# Reshaping a nanobody against a glutaredoxin family protein

Target, a glutaredoxin family protein from Pseudomonadota (possibly one domain of it): MSLTSSPTPSGSDALQFLIYSRSYCHLCEDLRGALLAALGETAARVEMVDVDADAALVAQYDELVPVLMGCDREGRWVQLCHYHLDEAALRKFLASR

Starting nanobody, the first template, numbered sequentially along the chain: QVQLQESGGGLVQPGGSLRLSCTASESDFVILSMGWYRQISGKERELVARINFRIRRTDYSDSVKGRFTITRDNTKNTVYLQMNSLKRGDTAVYYCNANVWKRGENEDIWGQGTQVTVSS

Modelled complex:
Amino acid sequence: MSLTSSPTPSGSDALQFLIYSRSYCHLCEDLRGALLAALGETAARVEMVDVDADAALVAQYDELVPVLMGCDREGRWVQLCHYHLDEAALRKFLASR
Amino acid sequence: QVQLQESGGGLVQPGGSLRLSCTASESDFVILSMGWYRQISGKERELVARINFRIRRTDYSDSVKGRFTITRDNTKNTVYLQMNSLKRGDTAVYYCNANVWKRGENEDIWGQGTQVTVSS
């Protein structure tokens, strides 16, 4: 059974994260895995954004990848950490939502 | 330094409409979201509306839902706030905000503000 559920669009209150990443990036996959593990059963959307697909993103993020961004209650993006998951920063972000 | 150009404020009767515009200067940054906040006299600045540039998400305060609409010009760094069915309680200074990423820093950039006055 490969298609057992529909995509779950989230309302404005759902947790949303972006990870600025690139292909063939072990740190990027490790950050994503750590984030998902820390979130556990908490519903969230995590999108991986390939910085190499956009020259403007390369110019801004080239040496910083991976970067974890969280979307707050007002719809603003907040940088939580880069390279490795900062669990304290994540916990603080989740508590302030 | 990045600057925001705001326009569209003014005096209007209750029930009237205004459209605010905000353009971010093009430079070496990535816009993550843009929106408006307002400061009603004697109160703290509050969110009015925000449109996300990275995901399909638009946020409104409860006090403006159904009356205000934020939109984006896909070809520019410009957002518009259409304000319909204006009430005296909407009187405030409206500030544009751009949430940006510049040179590895996550920043918020604020406009100078534009007065909206709803009065008979």

Every structure and every outcome here is computed: a structure prediction model's view of the interface decides what counts as better or worse, and no assay has tested it.

## 1. R57H and D108S

In the template, R57 in CDR2 packs against the target's S12 and C71 and hydrogen-bonds to the backbone of D72. D108 in CDR3 forms a salt bridge with the target's R76. So if I introduce R57H and D108S together, does predicted binding go down?

Yes, it drops sharply, and the template stays as it was. The model no longer places the binder dependably, so there are no new contacts to read. A likely factor is lost charge, since serine cannot answer R76 as aspartate does, but the two replacements can't be separated.

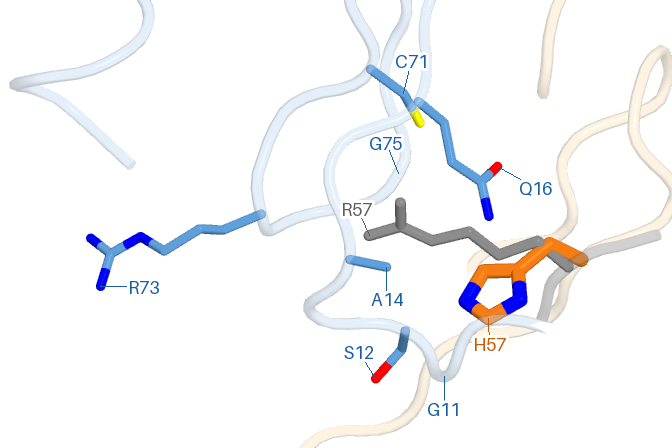
R57H in close-up, with the old side chain gray, the new one orange and target residues G11, S12, A14, Q16, C71, R73 and G75 blue; the variant is laid onto the template's pose. In every panel, a dashed line is a polar contact in that particular model; the description keeps to bonds found in a majority of the models.

## 2. S33Y, N52F and R54I

S33 in CDR1 hydrogen-bonds to the backbone of the target's G75. In CDR2, N52 hydrogen-bonds to and packs against W77, while R54 packs against L18 and W77. Is the variant with all three replacements worth pursuing for predicted binding?

No, it is expected to bind far worse, and the template is kept. Again the model settles on no reliable placement. Each replacement gives up a polar or charged group for something bulkier or greasier, which probably suits this mixed surface poorly. Which one matters most is unknown.

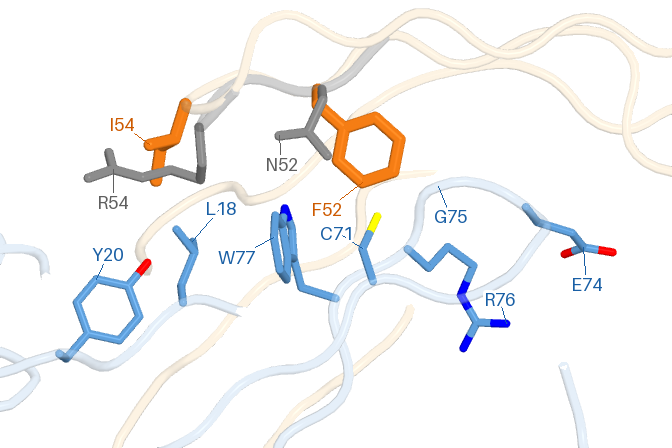
R54I and N52F in close-up, laid onto the template's pose, with target residues L18, Y20, C71, E74, G75, R76 and W77.

## 3. D59Q and N99A

D59, in CDR2, only grazes the target's S12, R73, E74 and G75. N99, in CDR3, packs against R76 and hydrogen-bonds to the backbone of W77. Can you tell me whether the D59Q, N99A variant is predicted to be better, worse or the same as the template?

Worse, by a wide margin, so the template does not change. No trustworthy pose emerges. Alanine's side chain cannot form the hydrogen bond that N99 makes to W77, which may be part of the reason, though D59Q also removes a negative charge.

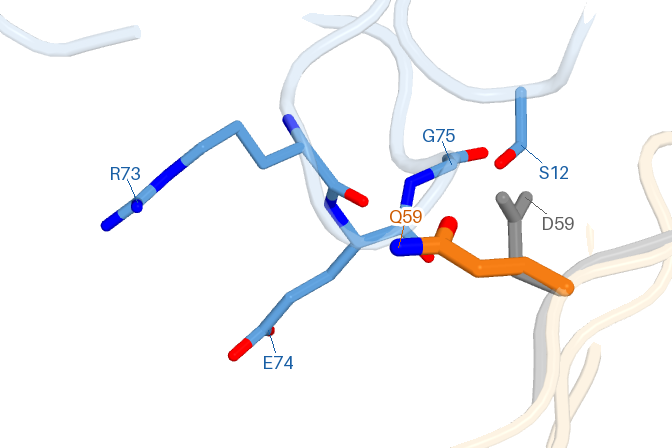
D59Q in close-up, laid onto the template's pose, with target residues S12, R73, E74 and G75.

## 4. F29D and N99I

F29 in CDR1 makes only slight contact with the target's Q60. N99 is the CDR3 residue that packs against R76 and hydrogen-bonds to W77's backbone. How, is the F29D, N99I variant predicted to fare against the template?

It fares worse, and the template carries on. The binder now sits differently on the target. I99 packs against E74 and R76, while D29 has no lasting contact. Isoleucine's side chain cannot replace the lost hydrogen bond to W77, a plausible cost, but the shifted pose and F29D blur the picture.

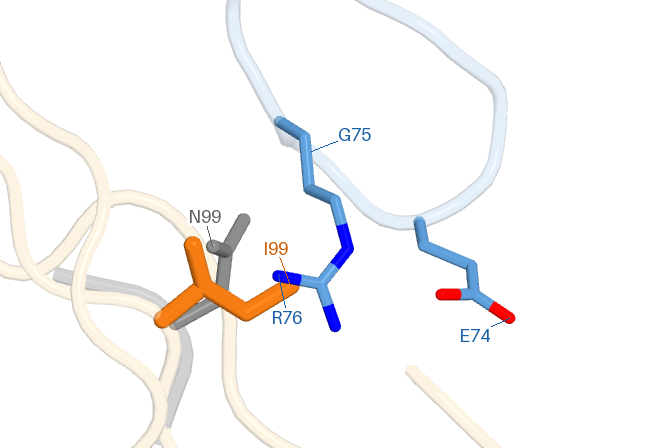
N99I in close-up, with the old binder laid onto the new pose and target residues E74, G75 and R76 drawn.

## 5. S33E and R54Y

S33 hydrogen-bonds to the backbone of the target's G75, and R54 packs against L18 and W77. This step puts glutamate at the first position and tyrosine at the second. What happens to predicted binding?

It likely goes down, and by a lot; the template stands. The model finds no pose it trusts. One replacement adds a negative charge and the other removes a positive one, so the shift in charge is a reasonable suspect, shared between the two.

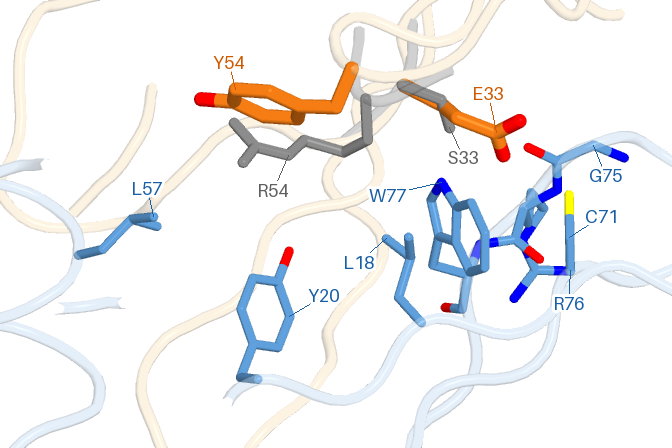
R54Y and S33E in close-up, laid onto the template's pose, with target residues L18, Y20, L57, C71, G75, R76 and W77.

## 6. D28E, R54L and R57H

D28 in CDR1 uses its backbone to hydrogen-bond to the target's Q60. R54 packs against L18 and W77, and R57 touches S12 and C71 while hydrogen-bonding to the backbone of D72. So if I introduce D28E, R54L and R57H, does predicted binding go down?

Yes, it falls steeply, and the template is unchanged. The contacts cannot be read, because the pose is not dependable. D28E keeps its charge, whereas the other two replacements strip CDR2 of two arginines, probably the heavier loss, though nothing here isolates it.

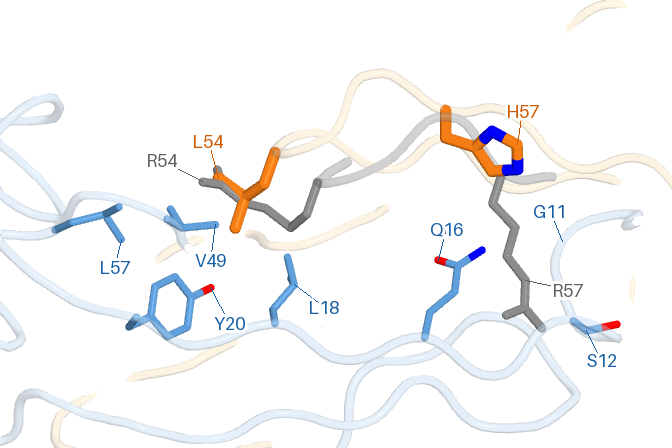
R57H and R54L in close-up, with target residues G11, S12, Q16, L18, Y20, V49 and L57.

## 7. N99D and W101Y

N99 packs against the target's R76 and hydrogen-bonds to W77's backbone. Its CDR3 neighbor W101 packs against a broad patch: Q60, Y61, V67, M69 and Q79. Is the N99D, W101Y variant worth pursuing for predicted binding?

No, it is modelled as binding worse, so the template remains. D99 keeps both of the old contacts. Y101 holds on to Q60, Y61 and Q79 and adds L64, but loses V67 and M69, and N106 loses its hydrogen bond to Q79's backbone. Tyrosine is smaller and more polar than tryptophan, which may explain the thinner hydrophobic contact.

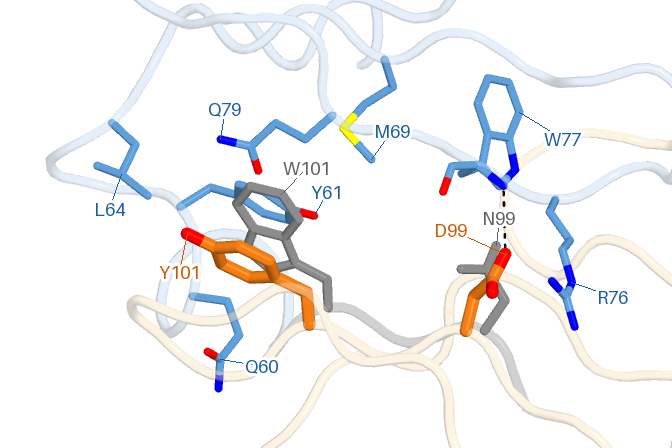
W101Y and N99D in close-up, with target residues Q60, Y61, L64, M69, R76, W77 and Q79.

## 8. L32V, R54V and W101N

L32 in CDR1 packs against the target's W77, R54 against L18 and W77, and W101 against Q60, Y61, V67, M69 and Q79. Is the variant with valine, valine and asparagine at these positions predicted to be better, worse or the same as the template?

Much worse, and the template holds. No convincing pose survives. Asparagine has none of tryptophan's large aromatic surface, so W101N probably hurts, but the other two replacements also shrink side chains that touch W77.

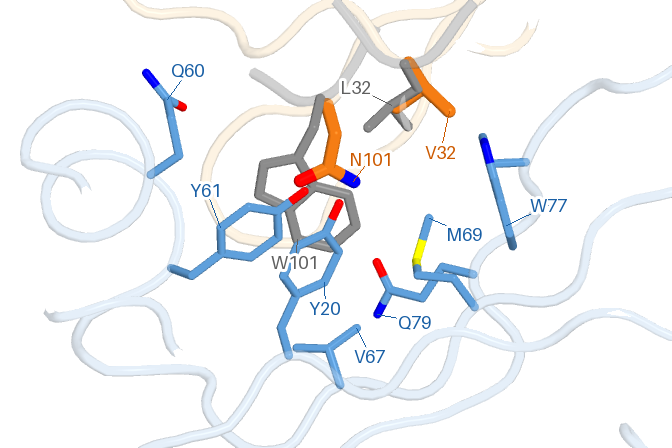
W101N and L32V in close-up, laid onto the template's pose, with target residues Y20, Q60, Y61, V67, M69, W77 and Q79.

## 9. N52L and R57K

N52 hydrogen-bonds to and packs against the target's W77. R57 packs against S12 and C71 and hydrogen-bonds to D72's backbone. Leucine replaces the first and lysine the second. How is this variant predicted to fare against the template?

It fares far worse, and the template stays in place. The binder has no reliable position. Lysine preserves the positive charge, so charge at 57 may not be enough by itself; equally, leucine cannot hydrogen-bond to W77 through its side chain. The pairing leaves both explanations open.

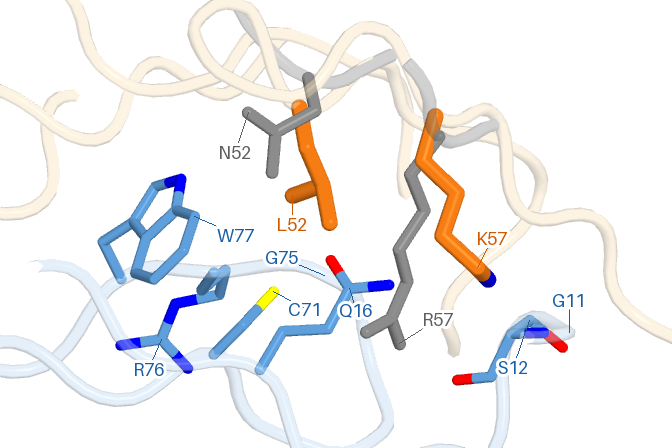
R57K and N52L in close-up, laid onto the template's pose, with target residues G11, S12, Q16, C71, G75, R76 and W77.

## 10. R57D and R103Y

R57 is the CDR2 arginine that reaches S12, C71 and the backbone of D72 on the target. R103 in CDR3 hydrogen-bonds to Q60 through its backbone. What happens to predicted binding with R57D and R103Y?

It likely goes down, so neither replacement is kept. D57 now hydrogen-bonds to Q16 but gives up the old contacts, and Y103 merely brushes Q60 and Y61. W101 gains a backbone hydrogen bond to Y61 and another bond to Q79, evidently not enough to compensate. Reversing the charge at 57, near the target's acidic D72, is a likely problem.

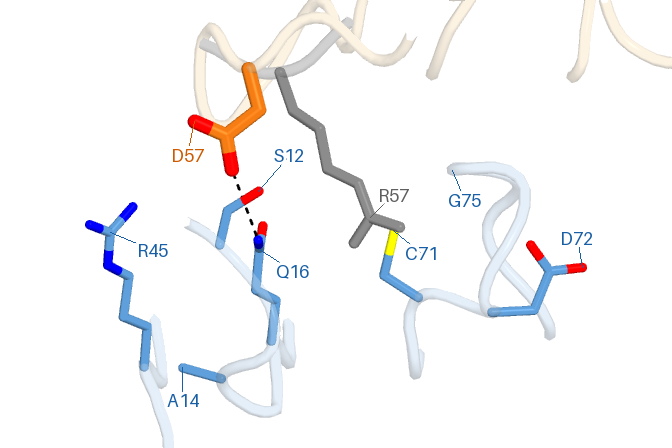
R57D in close-up, with target residues S12, A14, Q16, R45, C71, D72 and G75.

## 11. F29R, L32I and D59F

F29 skims the target's Q60, L32 packs against W77, and D59 lightly touches S12, R73, E74 and G75. So if I introduce arginine, isoleucine and phenylalanine at these positions, does predicted binding go down?

Yes, it drops heavily, and the template is retained. The model offers no dependable pose. L32I is a mild change, while D59F puts a large hydrophobic ring where a charged residue faced mostly polar neighbors. That mismatch is a fair guess, but F29R could contribute just as much.

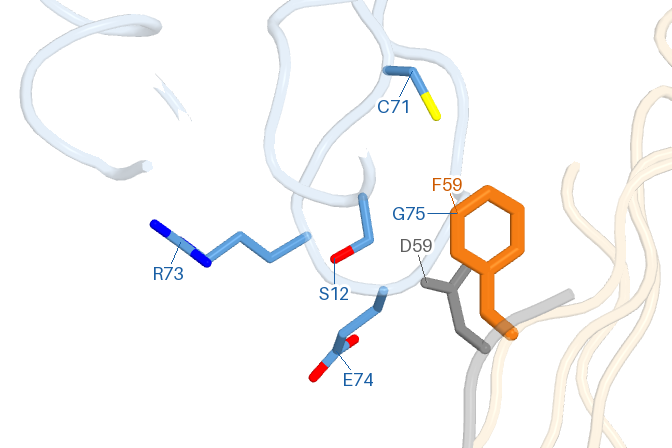
D59F in close-up, with target residues S12, C71, R73, E74 and G75.

## 12. K102E and N106I

Both positions lie in CDR3. K102 barely reaches the target's Q60, and N106 hydrogen-bonds to the backbone of Q79. Is the K102E, N106I variant worth pursuing for predicted binding?

Yes, it is expected to bind better, and it becomes the new template with both replacements. I106 packs against M69, W77, V78 and Q79, while E102 just grazes Y61. A hydrophobic side chain plausibly suits that largely hydrophobic group, though K102E was not tested separately.

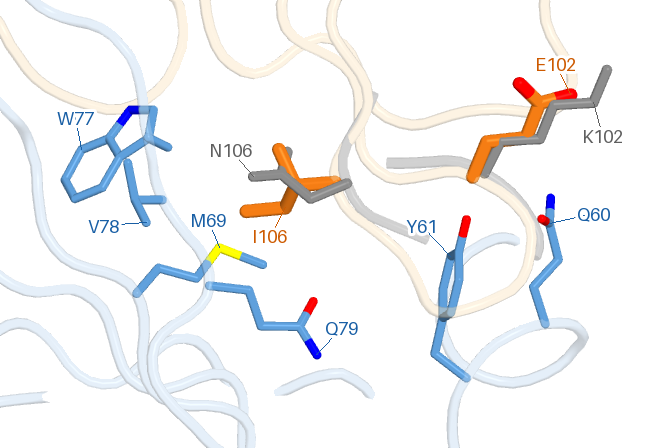
N106I and K102E in close-up, with target residues Q60, Y61, M69, W77, V78 and Q79.

## 13. L32H and N99D

In the new template, L32 packs against the target's M69 and W77. N99 packs against R76 and W77 and hydrogen-bonds to W77's backbone. Is the L32H, N99D variant predicted to be better, worse or the same as the template?

Worse, so the template keeps L32 and N99. Yet H32 hydrogen-bonds to Y20 and Y61 and packs against both and W77. D99 keeps its bond to W77 but no longer packs on R76. W101 gains Q60, L64 and Q79 and loses Y20. These contacts do not explain the decline.

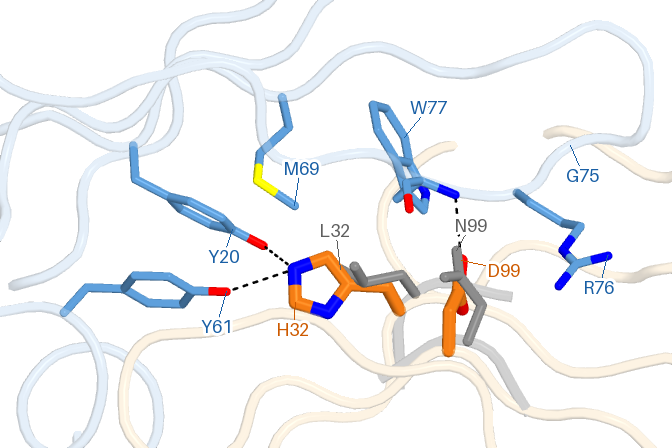
L32H and N99D in close-up, with target residues Y20, Y61, M69, G75, R76 and W77.

## 14. I55V and N99D

I55 in CDR2 packs against the target's Q16 and W77, and N99 plays the same part as in the previous step. How is the I55V, N99D variant predicted to fare against the template?

It fares worse, and the template is untouched. V55 keeps W77 but loses Q16, and R54 no longer packs against W77. D99 keeps its hydrogen bond to W77's backbone and gains a salt bridge with R76. That added charge pairing does not rescue the variant, and the contacts leave the cause unsettled.

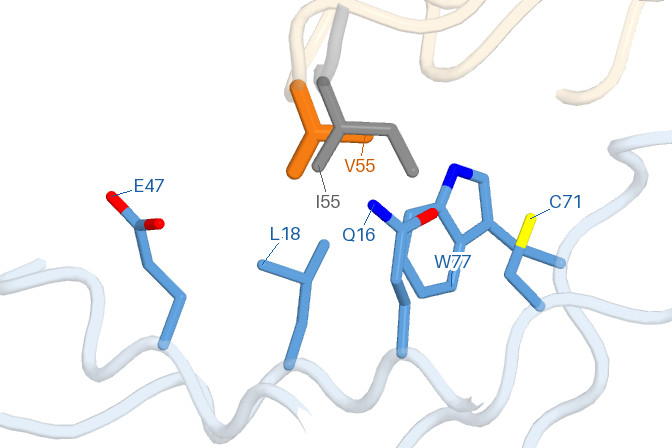
I55V in close-up, with target residues Q16, L18, E47, C71 and W77.

## 15. N52D and I106Q

N52 still hydrogen-bonds to and packs against the target's W77, and I106 packs against M69, W77, V78 and Q79. Here aspartate and glutamine take their places. What happens to predicted binding?

It likely goes down, by a large amount, and the template survives. The placement is no longer reliable. Glutamine is polar where isoleucine met a hydrophobic group, and aspartate brings a new charge; either could be responsible.

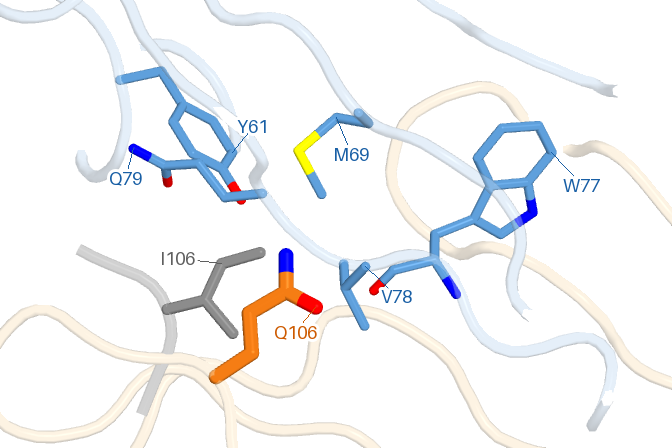
I106Q in close-up, with target residues Y61, M69, W77, V78 and Q79.

## 16. D28S, I55K and G104P

D28's backbone hydrogen-bonds to the target's Q60, I55 packs against Q16 and W77, and G104 in CDR3 brushes Y61, L64 and Q79. So if I introduce D28S, I55K and G104P, does predicted binding go down?

Yes, it drops, and the template is kept. K55 retains its packing and gains a salt bridge with E47. S28, however, has no stable contact, and P104 only touches L64 and Q79. W101 gains L64, R54 loses W77, and R57 loses a hydrogen bond to R73's backbone. The new salt bridge probably cannot cover the losses elsewhere.

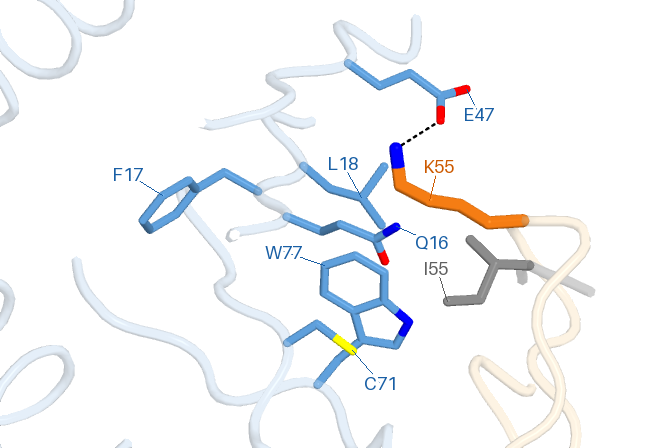
I55K in close-up, with target residues Q16, F17, L18, E47, C71 and W77.

## 17. L32H, N52A and I55V

L32 packs against the target's M69 and W77, N52 hydrogen-bonds to and packs against W77, and I55 packs against Q16 and W77. Is the variant with all three replaced worth pursuing for predicted binding?

Yes, it is modelled as binding better, and all three replacements enter the template. H32 hydrogen-bonds to Y20 and Y61 and packs against Y20, M69 and W77. V55 packs against L18, E47 and W77, while A52 barely meets W77. R54 trades its packing on L18 and W77 for a salt bridge with the target's D54. V30 adds Q60, and R50 gains a hydrogen bond to E74's backbone as R57 loses one to D72's. Histidine, both polar and aromatic, plausibly suits the two tyrosines. L32H and I55V each failed earlier beside N99D, which casts suspicion on N99D, though N52A is also new here.

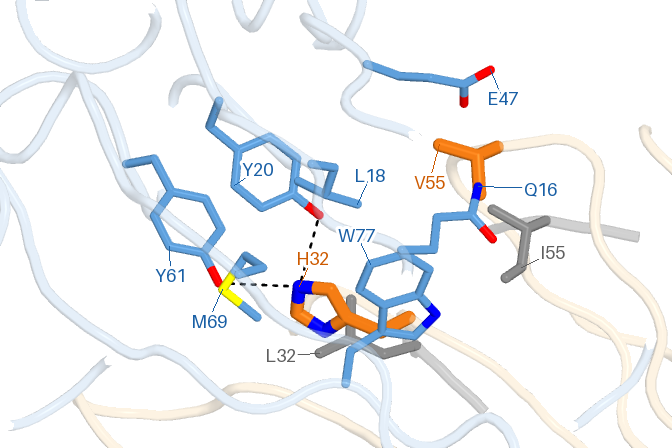
I55V and L32H in close-up, with target residues Q16, L18, Y20, E47, Y61, M69 and W77.

## 18. D28T and I106L

D28 hydrogen-bonds to the target's Q60 through its backbone. I106, in the updated template, now only skims W77 and V78. Is the D28T, I106L variant predicted to be better, worse or the same as the template?

Better, and both replacements are carried forward. T28 lightly touches A56 and Q60, and L106 has no steady contact of its own. Instead, V30 and W101 each gain a backbone hydrogen bond to Q60, and H32 packs against Y61. R50 loses its bond to E74, and W101 its packing on Y61. The benefit may therefore be indirect, and the two replacements share it.

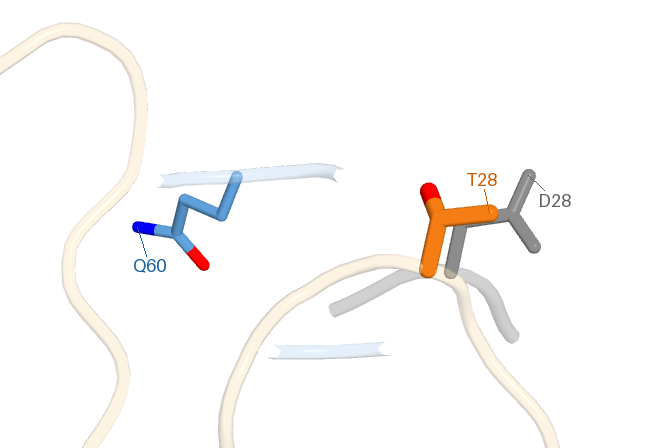
D28T in close-up, with target residue Q60.

## 19. R57P, T58R and D59Q

In this template, R57 hydrogen-bonds to Q16 and to the backbones of G11 and A14 on the target, and packs against C71. T58 has no steady contact, and D59 packs against S12 and E74. How is the variant with all three CDR2 replacements predicted to fare?

It fares far worse, so the template stands. The pose cannot be relied on. Proline's side chain has neither charge nor hydrogen-bonding ability, so it cannot do R57's work; T58R and D59Q may add to the damage.

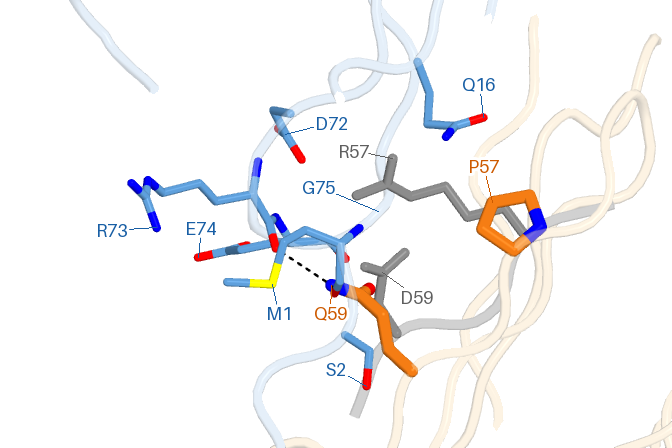
R57P and D59Q in close-up, with target residues M1, S2, Q16, D72, R73, E74 and G75.

## The design that results

The best design is the one from step 18. It differs from the starting nanobody by D28T, L32H, N52A, I55V, K102E and N106L, and is predicted to bind far better.

Final nanobody: QVQLQESGGGLVQPGGSLRLSCTASESTFVIHSMGWYRQISGKERELVARIAFRVRRTDYSDSVKGRFTITRDNTKNTVYLQMNSLKRGDTAVYYCNANVWERGELEDIWGQGTQVTVSS

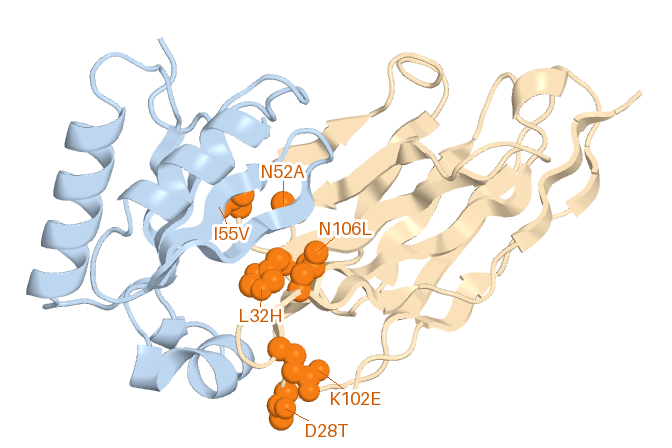
The whole final complex, with the target pale blue, the binder pale orange and the side chains that differ from the start shown as orange spheres.

## What this target wants from a binder

The predictions favor a binder that combines aromatic surface with well-placed polar groups. In CDR3, W101 is best left as tryptophan: tyrosine and asparagine both came with losses. N99 should stay asparagine, since alanine, isoleucine and aspartate all appeared in weaker variants, even when aspartate kept the bond to W77's backbone. D108 offers a negative charge to the target's R76, and its one replacement accompanied a large loss.

In CDR2, arginine is favored at 54 and 57. Every substitute tried there lost, including lysine at 57, though always in company. Valine at 55 suits the surface around the target's L18, E47 and W77, and small alanine is accepted at 52, where phenylalanine, leucine and aspartate came with large losses. D59 also looks worth keeping.

In CDR1, histidine at 32 fits beside the target's Y20 and Y61, and a small serine at 33 can reach G75's backbone. Threonine at 28 belongs to the best design, but its own share is unclear. So is that of position 106, where isoleucine and then leucine arrived with gains, although leucine makes no steady contact.

What to avoid, then, is trading the CDR2 arginines for neutral or acidic residues, shrinking W101, or counting on a new salt bridge to make up for contacts lost elsewhere. Because most replacements were tested in groups, these are leanings rather than rules.